# Fitting a minibinder to an SCP2 domain from Sutcliffiella

The surface covered by this binder is a largely hydrophobic patch on an SCP2 domain-containing protein from Sutcliffiella, formed by two helical segments and the loops and strand between them. No experiments were involved: all structures and binding outcomes were computed.

Target sequence: MSVKQAFEDLQKKMNENPEGIQRLSSVYQFDLTDDVTYQIVFKEGQVFILEDVEREADCTLQLSSGDVLKFIDGKLNTTMAFMTGKLKVKGDITLALKLQSAIEKYR

Starting binder: NISVDELVRRMSKLFKRFLNGETDEADFEKLKEERAAFDKMSEEEKKEYRKRAEAAFEKIIAEKKAQQ

The predicted pose of the binder on its target:
Amino acid sequence: MSVKQAFEDLQKKMNENPEGIQRLSSVYQFDLTDDVTYQIVFKEGQVFILEDVEREADCTLQLSSGDVLKFIDGKLNTTMAFMTGKLKVKGDITLALKLQSAIEKYR
Amino acid sequence: NISVDELVRRMSKLFKRFLNGETDEADFEKLKEERAAFDKMSEEEKKEYRKRAEAAFEKIIAEKKAQQ
């Protein structure tokens, strides 16, 4: 499964049932170490996927594409990844943890 | 400049708190401070830290599962 397809699948689940993302209103940027950059925008119970840097990001995560797939699937421990230096975060780490928590609701 | 051993110890204490859901604002501030200390380490120190921290955190997770 590609990262693009994984984000699209997550977007579909969240847009069909936005209860778990109502409190998210941030721009997340995913800088993949081995693929292109994605921006995921949460606004008013909706998810938008941008395949370029179009917005100022509130939180930027740098991961391999394999780890991003685990993150989207709710299988990456973001705290452990940050504490071991595996995950690089620019901006507020709290936003990354909030996103992980939201994603876990859609597993 | 703190040692790899000390950073592993400090991060392990934070990891336990996060794993148990016992976090507050002070814990996030401490996490930012400890990550900054990691970022200042040499590449050799970072490599050693990652190896030892991953092992320490896996041991903490295993111990928590054994108590269930």
């Amino acid at each position: 499964m590609s990262v693009k397809q994984a984000f699209e699948d997550l977007q579909k689940k969240m847009n069909e049932n936005p209860e778990g993302i109502q409190r998210l209103s941030s721009v997340y940027q995913f800088d993949l170490t081995d693929d292109v950059t994605y921006q995921i925008v949460f606004k008013e119970g909706q998810v938008f996927i941008l395949e370029d840097v179009e917005r100022e990001a509130d939180c930027t995560l740098q991961l391999s594409s394999g780890d991003v797939l685990k993150f989207i699937d709710g299988k990456l421990n973001t705290t452990m990844a940050f504490m071991t230096g595996k995950l690089k975060v620019k901006g507020d780490i709290t936003l990354a943890l909030k996103l992980q928590s939201a994603i876990e609701k859609y597993r | 400049n703190i040692s790899v051993d000390e950073l592993v110890r400090r991060m392990s204490k934070l990891f336990k708190r996060f794993l148990n859901g016992e976090t507050d604002e002070a814990d996030f501030e401490k996490l930012k401070e400890e990550r900054a200390a990691f970022d200042k380490m040499s590449e050799e120190e970072k490599k050693e830290y990652r190896k030892r921290a991953e092992a320490a955190f896996e041991k903490i997770i295993a111990e928590k599962k054994a108590q269930q």

The binder had 68 residues in three helices; every residue numbered 77 or above here is the target's. At the start, the binder's M11, F15, F18, L31, Y49 and F57 gathered around the target's M83. F28 reached L97, E54 lay against M80, and R35 hydrogen-bonded to the backbone of F82 and L87. Each candidate was built from the best design so far and compared with it.

## T23->H

Engineered into the starting design, T23->H was predicted to tighten binding greatly. Neither threonine nor histidine made steady contact with the target from this binder loop. The binder's F28 gained a contact with I93, so the effect may have been indirect, but the contacts hardly explain its size. H23 was carried forward.

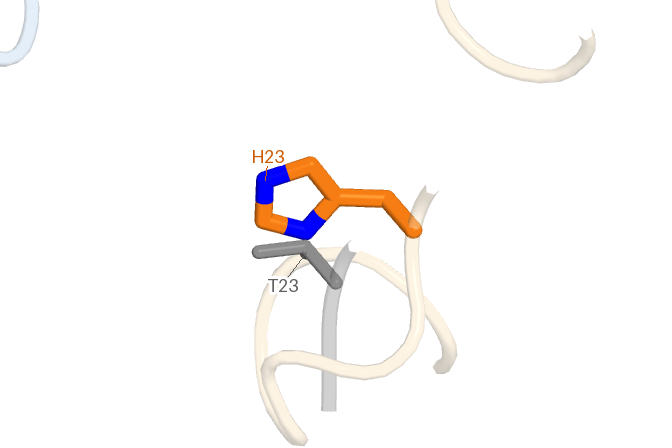
T23->H, with no target residue near enough to draw; close-ups show old side chains in gray, new ones in orange and target residues in blue. Here and below, any dashes link polar atoms that lie close in one sampled model; only those that persist from model to model count as bonds in the text.

## F18->A

Relative to the best design so far, F18->A was predicted to bind worse. The phenylalanine on helix 1 had rested against the target's T79 and M83, whereas alanine made no lasting contact. Removing the ring presumably left hydrophobic surface uncovered in this arrangement, and F18 stayed.

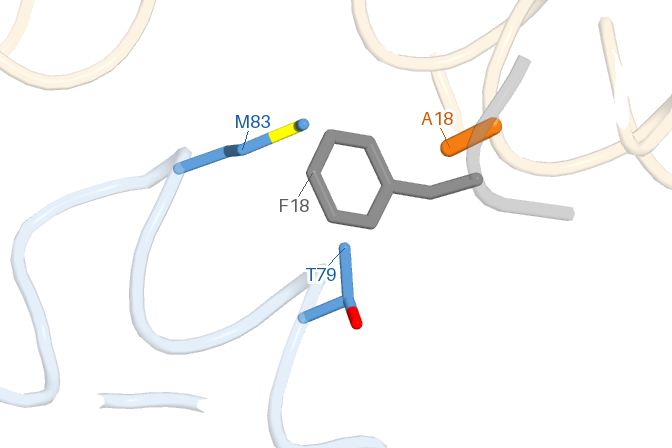
F18->A beside the target's T79 and M83.

## R35->Q

For the R35->Q variant, the interface was computed to bind far worse. From helix 2, arginine had lain against the target's F82 and hydrogen-bonded to the backbone of F82 and L87. Glutamine is shorter and uncharged, and perhaps could not reach those partners in this setting. No reliable placement of the binder emerged, and the mutation was dropped.

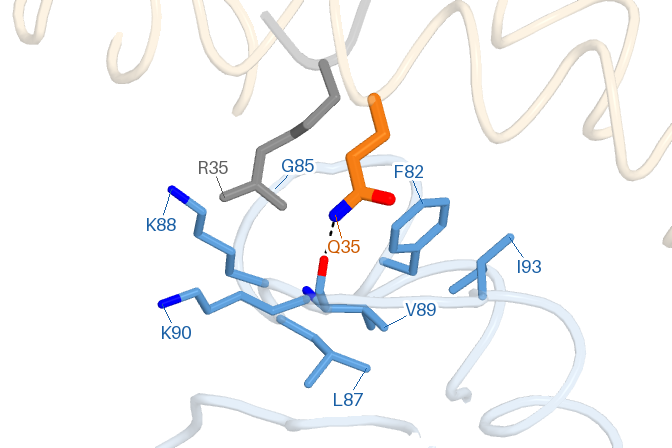
R35->Q near the target's F82, L87, K88 and V89.

## E54->A

The E54->A variant was predicted to be a much weaker binder. Glutamate on helix 3 had leaned against the target's M80 and T84, which alanine only grazed. The binder's K32 gained a salt bridge to D92, among other new contacts, but F28 lost I93 and R50 lost a hydrogen bond to the T84 backbone. The gains apparently did not compensate, so E54 remained.

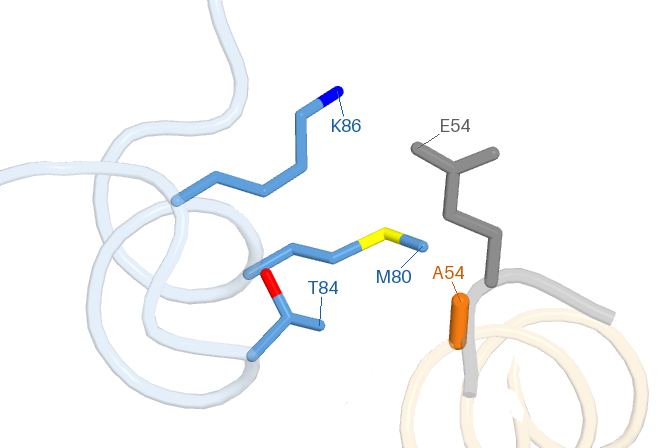
E54->A with the target's M80, T84 and K86.

## F15->I

When F15->I was modeled, it appeared to enhance binding. Phenylalanine on helix 1 had contacted the target's M80 and M83; isoleucine contacted T79 and M80. Elsewhere on the binder, M11 gained M80, F18 gained L97 and L31 gained T79, while F18 and Y49 let go of M83. The smaller, branched side chain may have let its neighbors settle more favorably. I15 joined H23 in the best design so far.

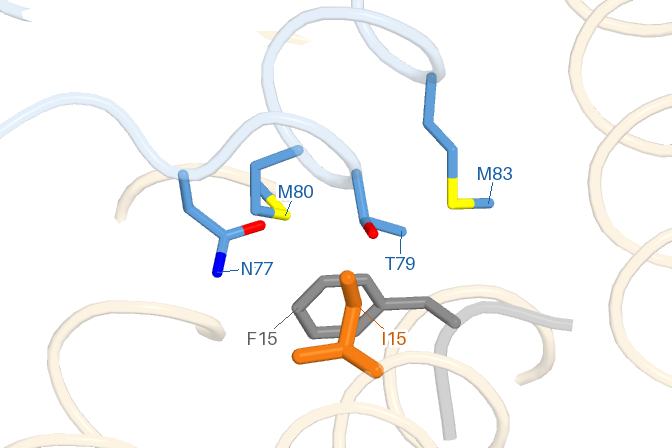
F15->I among the target's N77, T79, M80 and M83.

## Y49->Q

Introducing Y49->Q was expected to loosen binding sharply. Tyrosine on helix 3 had sat against the target's T84, and glutamine scarcely reached it, although the binder's I15 picked up M83. A flexible polar chain was probably a poor substitute for the broad ring. Y49 was retained.

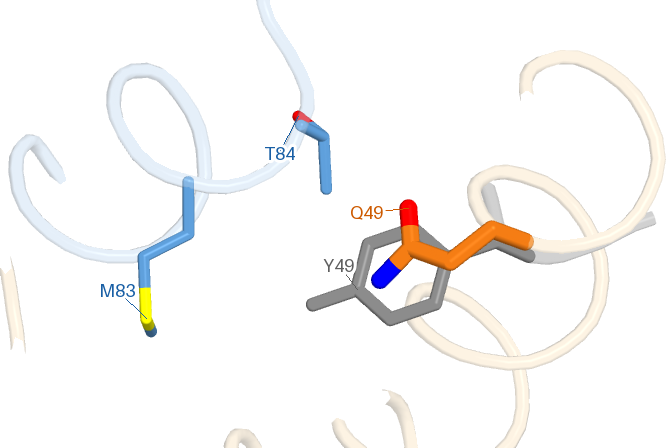
Y49->Q next to the target's M83 and T84.

## K32->M/R35->Q/F57->A

Compared with the best design so far, K32->M/R35->Q/F57->A was predicted to bind about the same, though the binder shifted on the target. K32 had only brushed F82, whereas M32 lay against K90. Q35 kept contact with F82, added K88, and hydrogen-bonded to the backbone of V89 instead of F82 and L87. Position 57 went from touching N77 and M80 to touching M80 and M83, and M11 and I15 moved from M80 toward F82.

Glutamine at position 35 was thus tolerated in a different arrangement. With no net gain, the set was not kept.

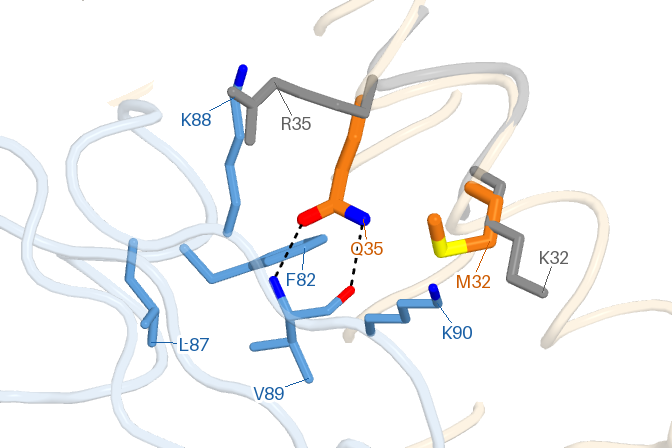
R35->Q and K32->M near the target's F82, L87, K88, V89 and K90, with the old binder laid onto the new pose.

## F28->L

For the F28->L variant, predicted binding was essentially unchanged. Phenylalanine on helix 2 had covered the target's I93, T94 and L97, which leucine only skimmed. Those contacts seemingly contributed little, a reminder that touching a surface need not mean holding it. F28 stayed.

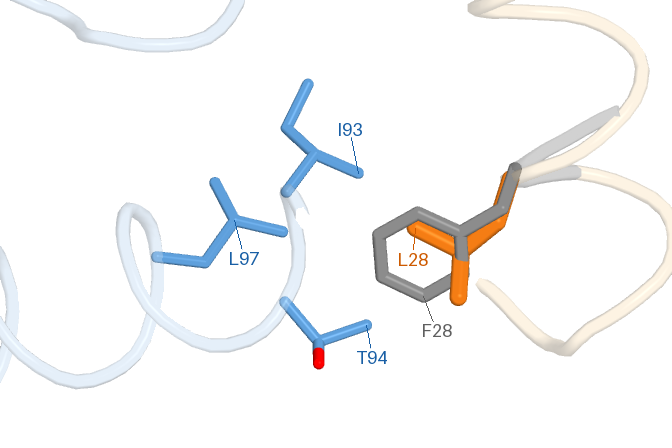
F28->L facing the target's I93, T94 and L97.

## F18->A/R35->Q/F57->A

The F18->A/R35->Q/F57->A variant was predicted to be a stronger binder, and it too sat in a shifted position. F18 had touched the target's T79 and L97; A18 met I93. Q35 replaced arginine's contacts at F82 and L87 with contact to K88 and a hydrogen bond to the V89 backbone. A57 lay against M80 and M83, having given up N77. The binder's M11 and I15 again left M80 for F82, with I15 also reaching M83, while F28 lost I93.

F18->A and R35->Q had each been unfavorable alone. Together with F57->A, the smaller side chains plausibly allowed a different fit, though no single mutation can take the credit. All three were carried forward.

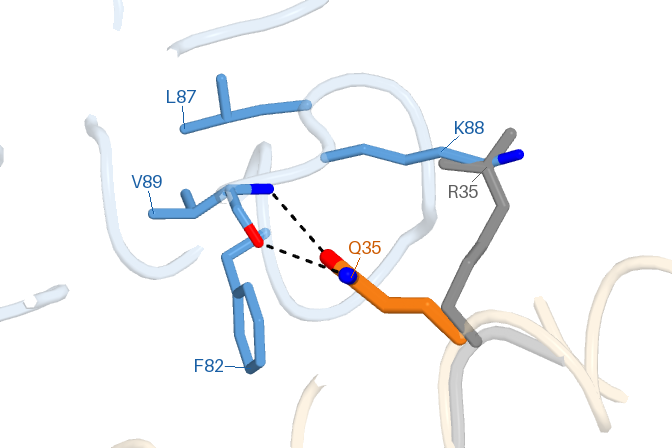
R35->Q with the target's F82, L87, K88 and V89, the old binder laid onto the new pose.

## Y49->F

In the model, Y49->F appeared to impair binding severely. In the shifted arrangement, tyrosine touched the target's T84 and hydrogen-bonded to the backbone of M83. Phenylalanine keeps the ring but lacks the hydroxyl, and the binder could no longer be placed with confidence. Together with the glutamine result, this suggested that both ring and hydroxyl mattered. Y49 stayed.

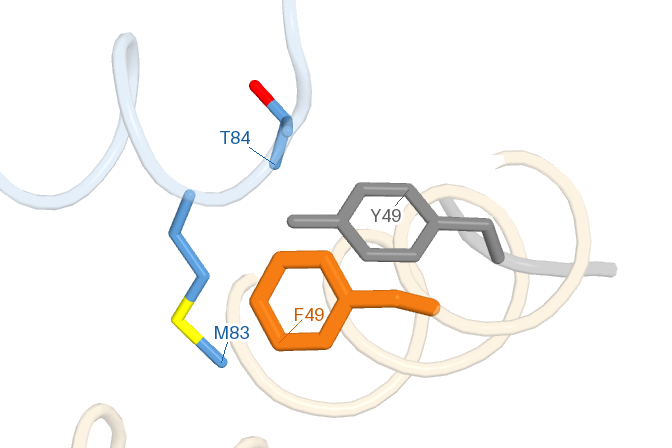
Y49->F beside the target's M83 and T84.

## E54->Q

Built into the best design so far, E54->Q was predicted to loosen binding greatly. Glutamate had lain against the target's M80, while glutamine contacted T84 instead. The binder's A18 lost I93, L31 lost V89, and Q35 lost its hydrogen bond. Since alanine had also fared badly, the negative charge may have mattered, although no salt bridge was seen to account for it. E54 was retained.

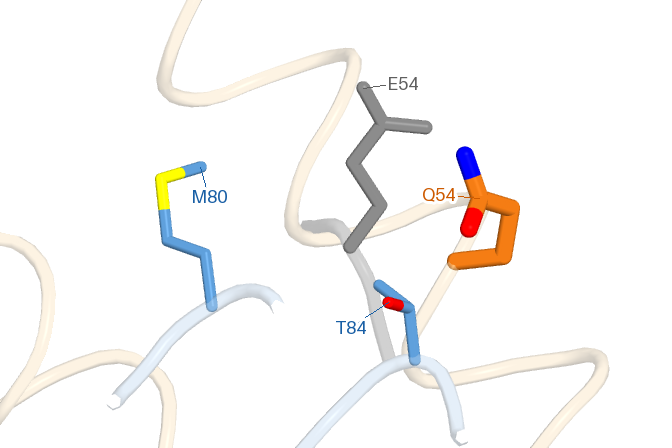
E54->Q near the target's M80 and T84.

## K47->A

Relative to the best design so far, K47->A was expected to bind far worse. Neither side chain at this helix 3 position held any steady contact with the target, and the only visible loss was between the binder's A18 and I93. The contacts do not explain so large an effect. The mutation was discarded.

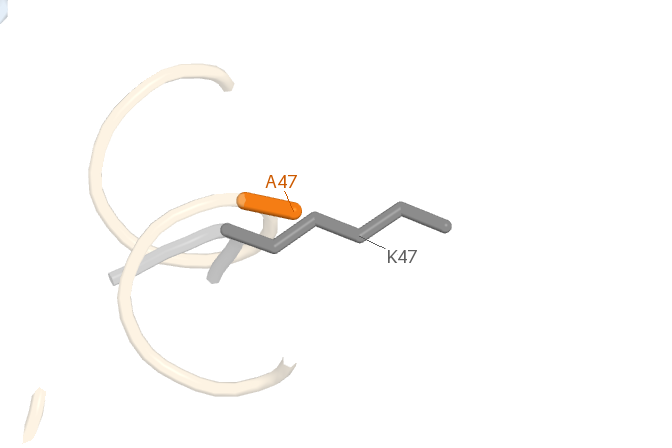
K47->A, with no target residue close enough to be shown.

## A53->V

For the A53->V variant, the interface was predicted to bind much worse. Alanine on helix 3 had nestled against the target's M83; with valine, no dependable complex was found. Its branched side chain may have crowded that contact, and valine also suits helices less well. A53 stayed.

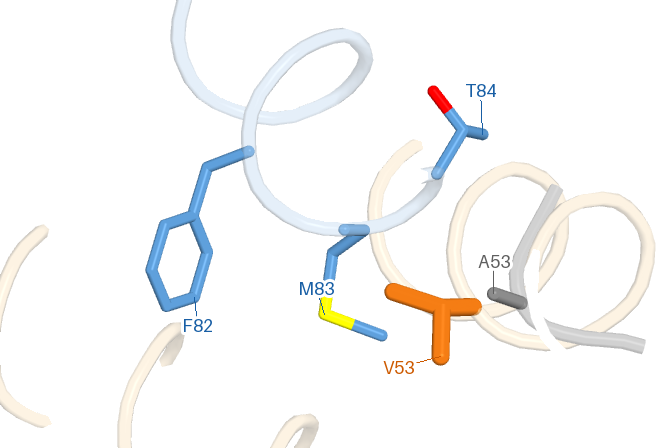
A53->V by the target's F82, M83 and T84, with the variant laid onto the earlier design's pose.

## A18->N

The A18->N variant was expected to be a far weaker binder. Alanine had contacted the target's I93, and asparagine left the binder's position uncertain. A larger, polar amide would likely be costly to bury against that hydrophobic side chain. A18 was kept.

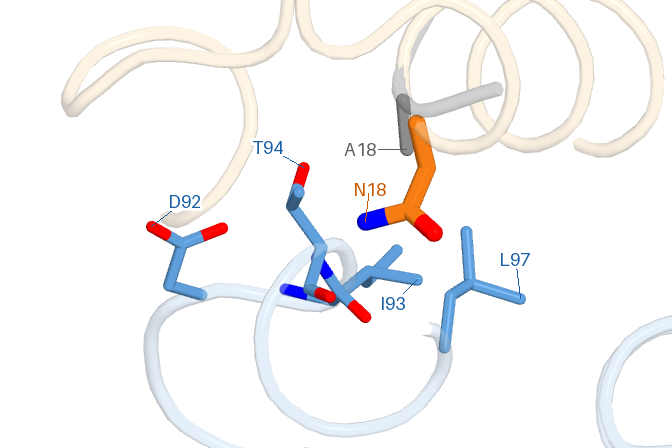
A18->N near the target's D92, I93, T94 and L97, overlaid on the earlier design's pose.

## F28->L/Q35->W/R50->S

Modeling F28->L/Q35->W/R50->S pointed to heavily impaired binding, with no trustworthy pose. Beforehand, F28 had lain against the target's G91 and D92, Q35 had engaged K88 and the V89 backbone, and R50 had just grazed T84. Bulky tryptophan might not fit where glutamine did, but the blame cannot be assigned from this combination. None of the three was adopted.

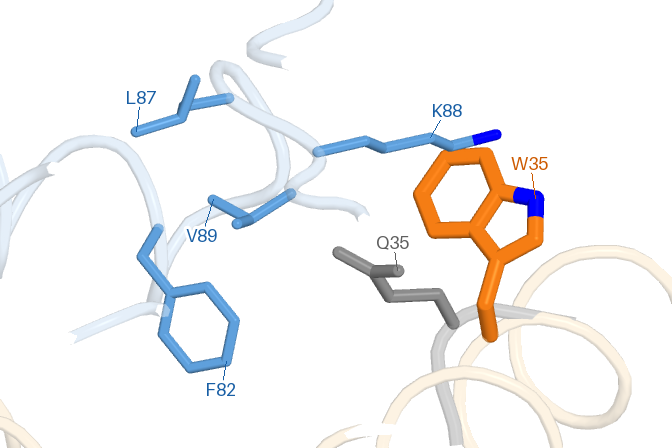
Q35->W by the target's F82, L87, K88 and V89, superimposed on the earlier design's pose.

## D39->T/A53->D/E58->A

Introduced together, D39->T/A53->D/E58->A were predicted to loosen binding drastically, and no convincing arrangement remained. D39 on helix 2 had formed a salt bridge with the target's K88, A53 had touched M83, and E58 had lightly brushed M80. Losing the salt bridge and placing a charge against methionine were both plausible costs that this candidate could not separate. The set was dropped.

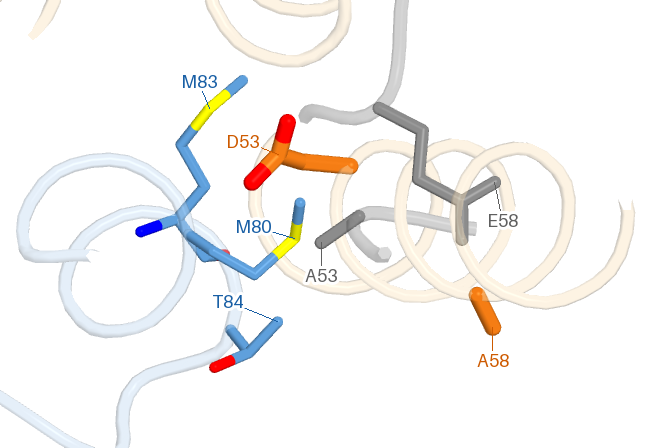
A53->D and E58->A near the target's M80, M83 and T84.

## A53->G

Against the best design so far, A53->G was predicted to bind far worse, and its placement was unreliable. Glycine removes the methyl group that had met the target's M83 and tends to destabilize helices. With valine also unfavorable, the position seemed to need a small, helix-friendly side chain. Alanine remained.

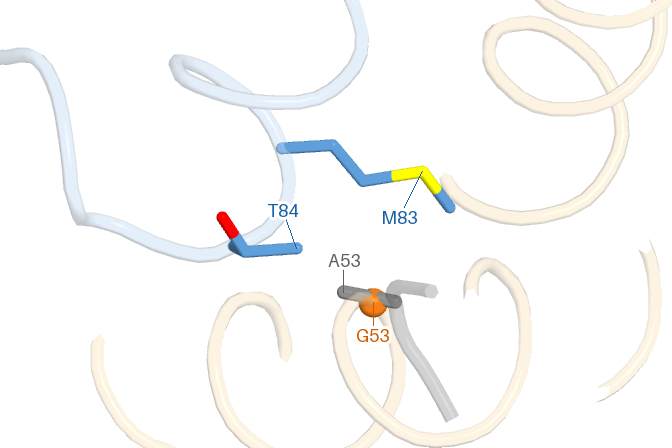
A53->G beside the target's M83 and T84.

## R50->S

For the R50->S variant, computed binding was much worse, with no settled pose. Arginine on helix 3 had made only glancing contact with the target's T84, too little to explain the loss. This mutation alone could have accounted for the result of F28->L/Q35->W/R50->S, leaving tryptophan's effect unresolved. R50 stayed.

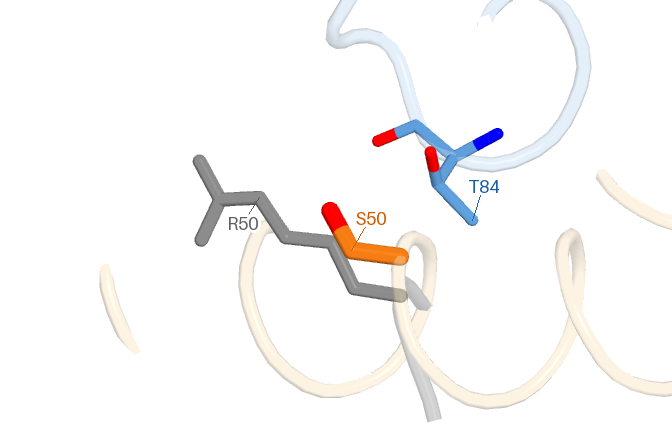
R50->S near the target's T84, with the variant laid onto the earlier design's pose.

## A57->K

The A57->K variant was predicted to be a much weaker binder. Alanine on helix 3 had fitted against the target's M80 and M83, whereas lysine yielded no credible complex. A long, charged chain probably suited those methionines poorly. A57 was retained.

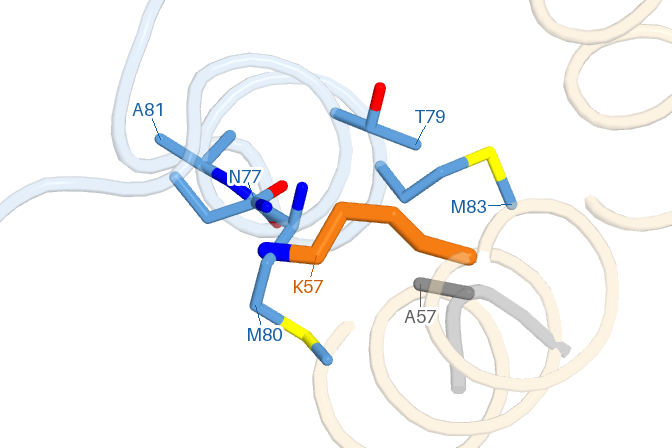
A57->K among the target's N77, T79, M80 and M83, overlaid on the earlier design's pose.

## The final design

The best design overall carried F15->I/F18->A/T23->H/R35->Q/F57->A. It was predicted to bind far better than the starting design, and its interface was modeled with confidence.

Final binder: NISVDELVRRMSKLIKRALNGEHDEADFEKLKEEQAAFDKMSEEEKKEYRKRAEAAAEKIIAEKKAQQ

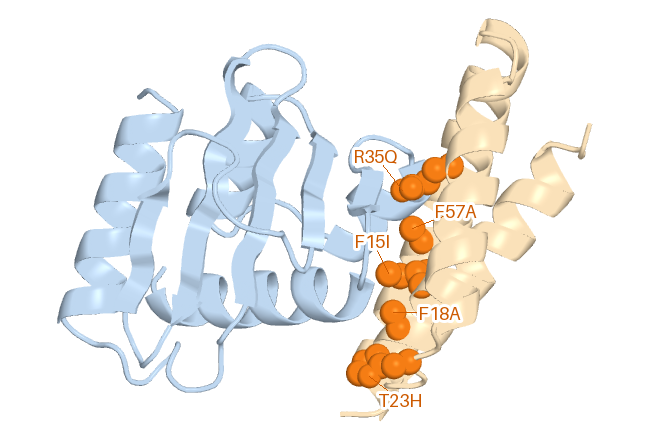
The whole final complex, with the target in pale blue, the binder in pale orange and the side chains that differ from the start as orange spheres.

## What this target wants from a binder

The predictions favored close hydrophobic cover over the target's T79, M80, F82 and M83, supplied by the binder's M11, I15, L31 and I61 along with alanines at 53 and 57. Another alanine, at 18, suited I93. The alanines at 18 and 57 were favored as a set with Q35, so they should not be assumed to transfer singly.

Around this core, the models favored polar groups aimed at the target's backbone: tyrosine at 49 for M83, and glutamine at 35 for V89 once the binder had shifted. Glutamate was preferred at 54, beside M80. D39 paired with K88, although its contribution was never isolated. H23, K47 and R50 were favored despite little or no direct contact, whereas position 28 tolerated leucine in the earlier arrangement.

In the final arrangement, the predictions argued against larger polar or charged residues at 18 and 57, valine or glycine at 53, and any loss of the Y49 hydroxyl or the E54 carboxylate.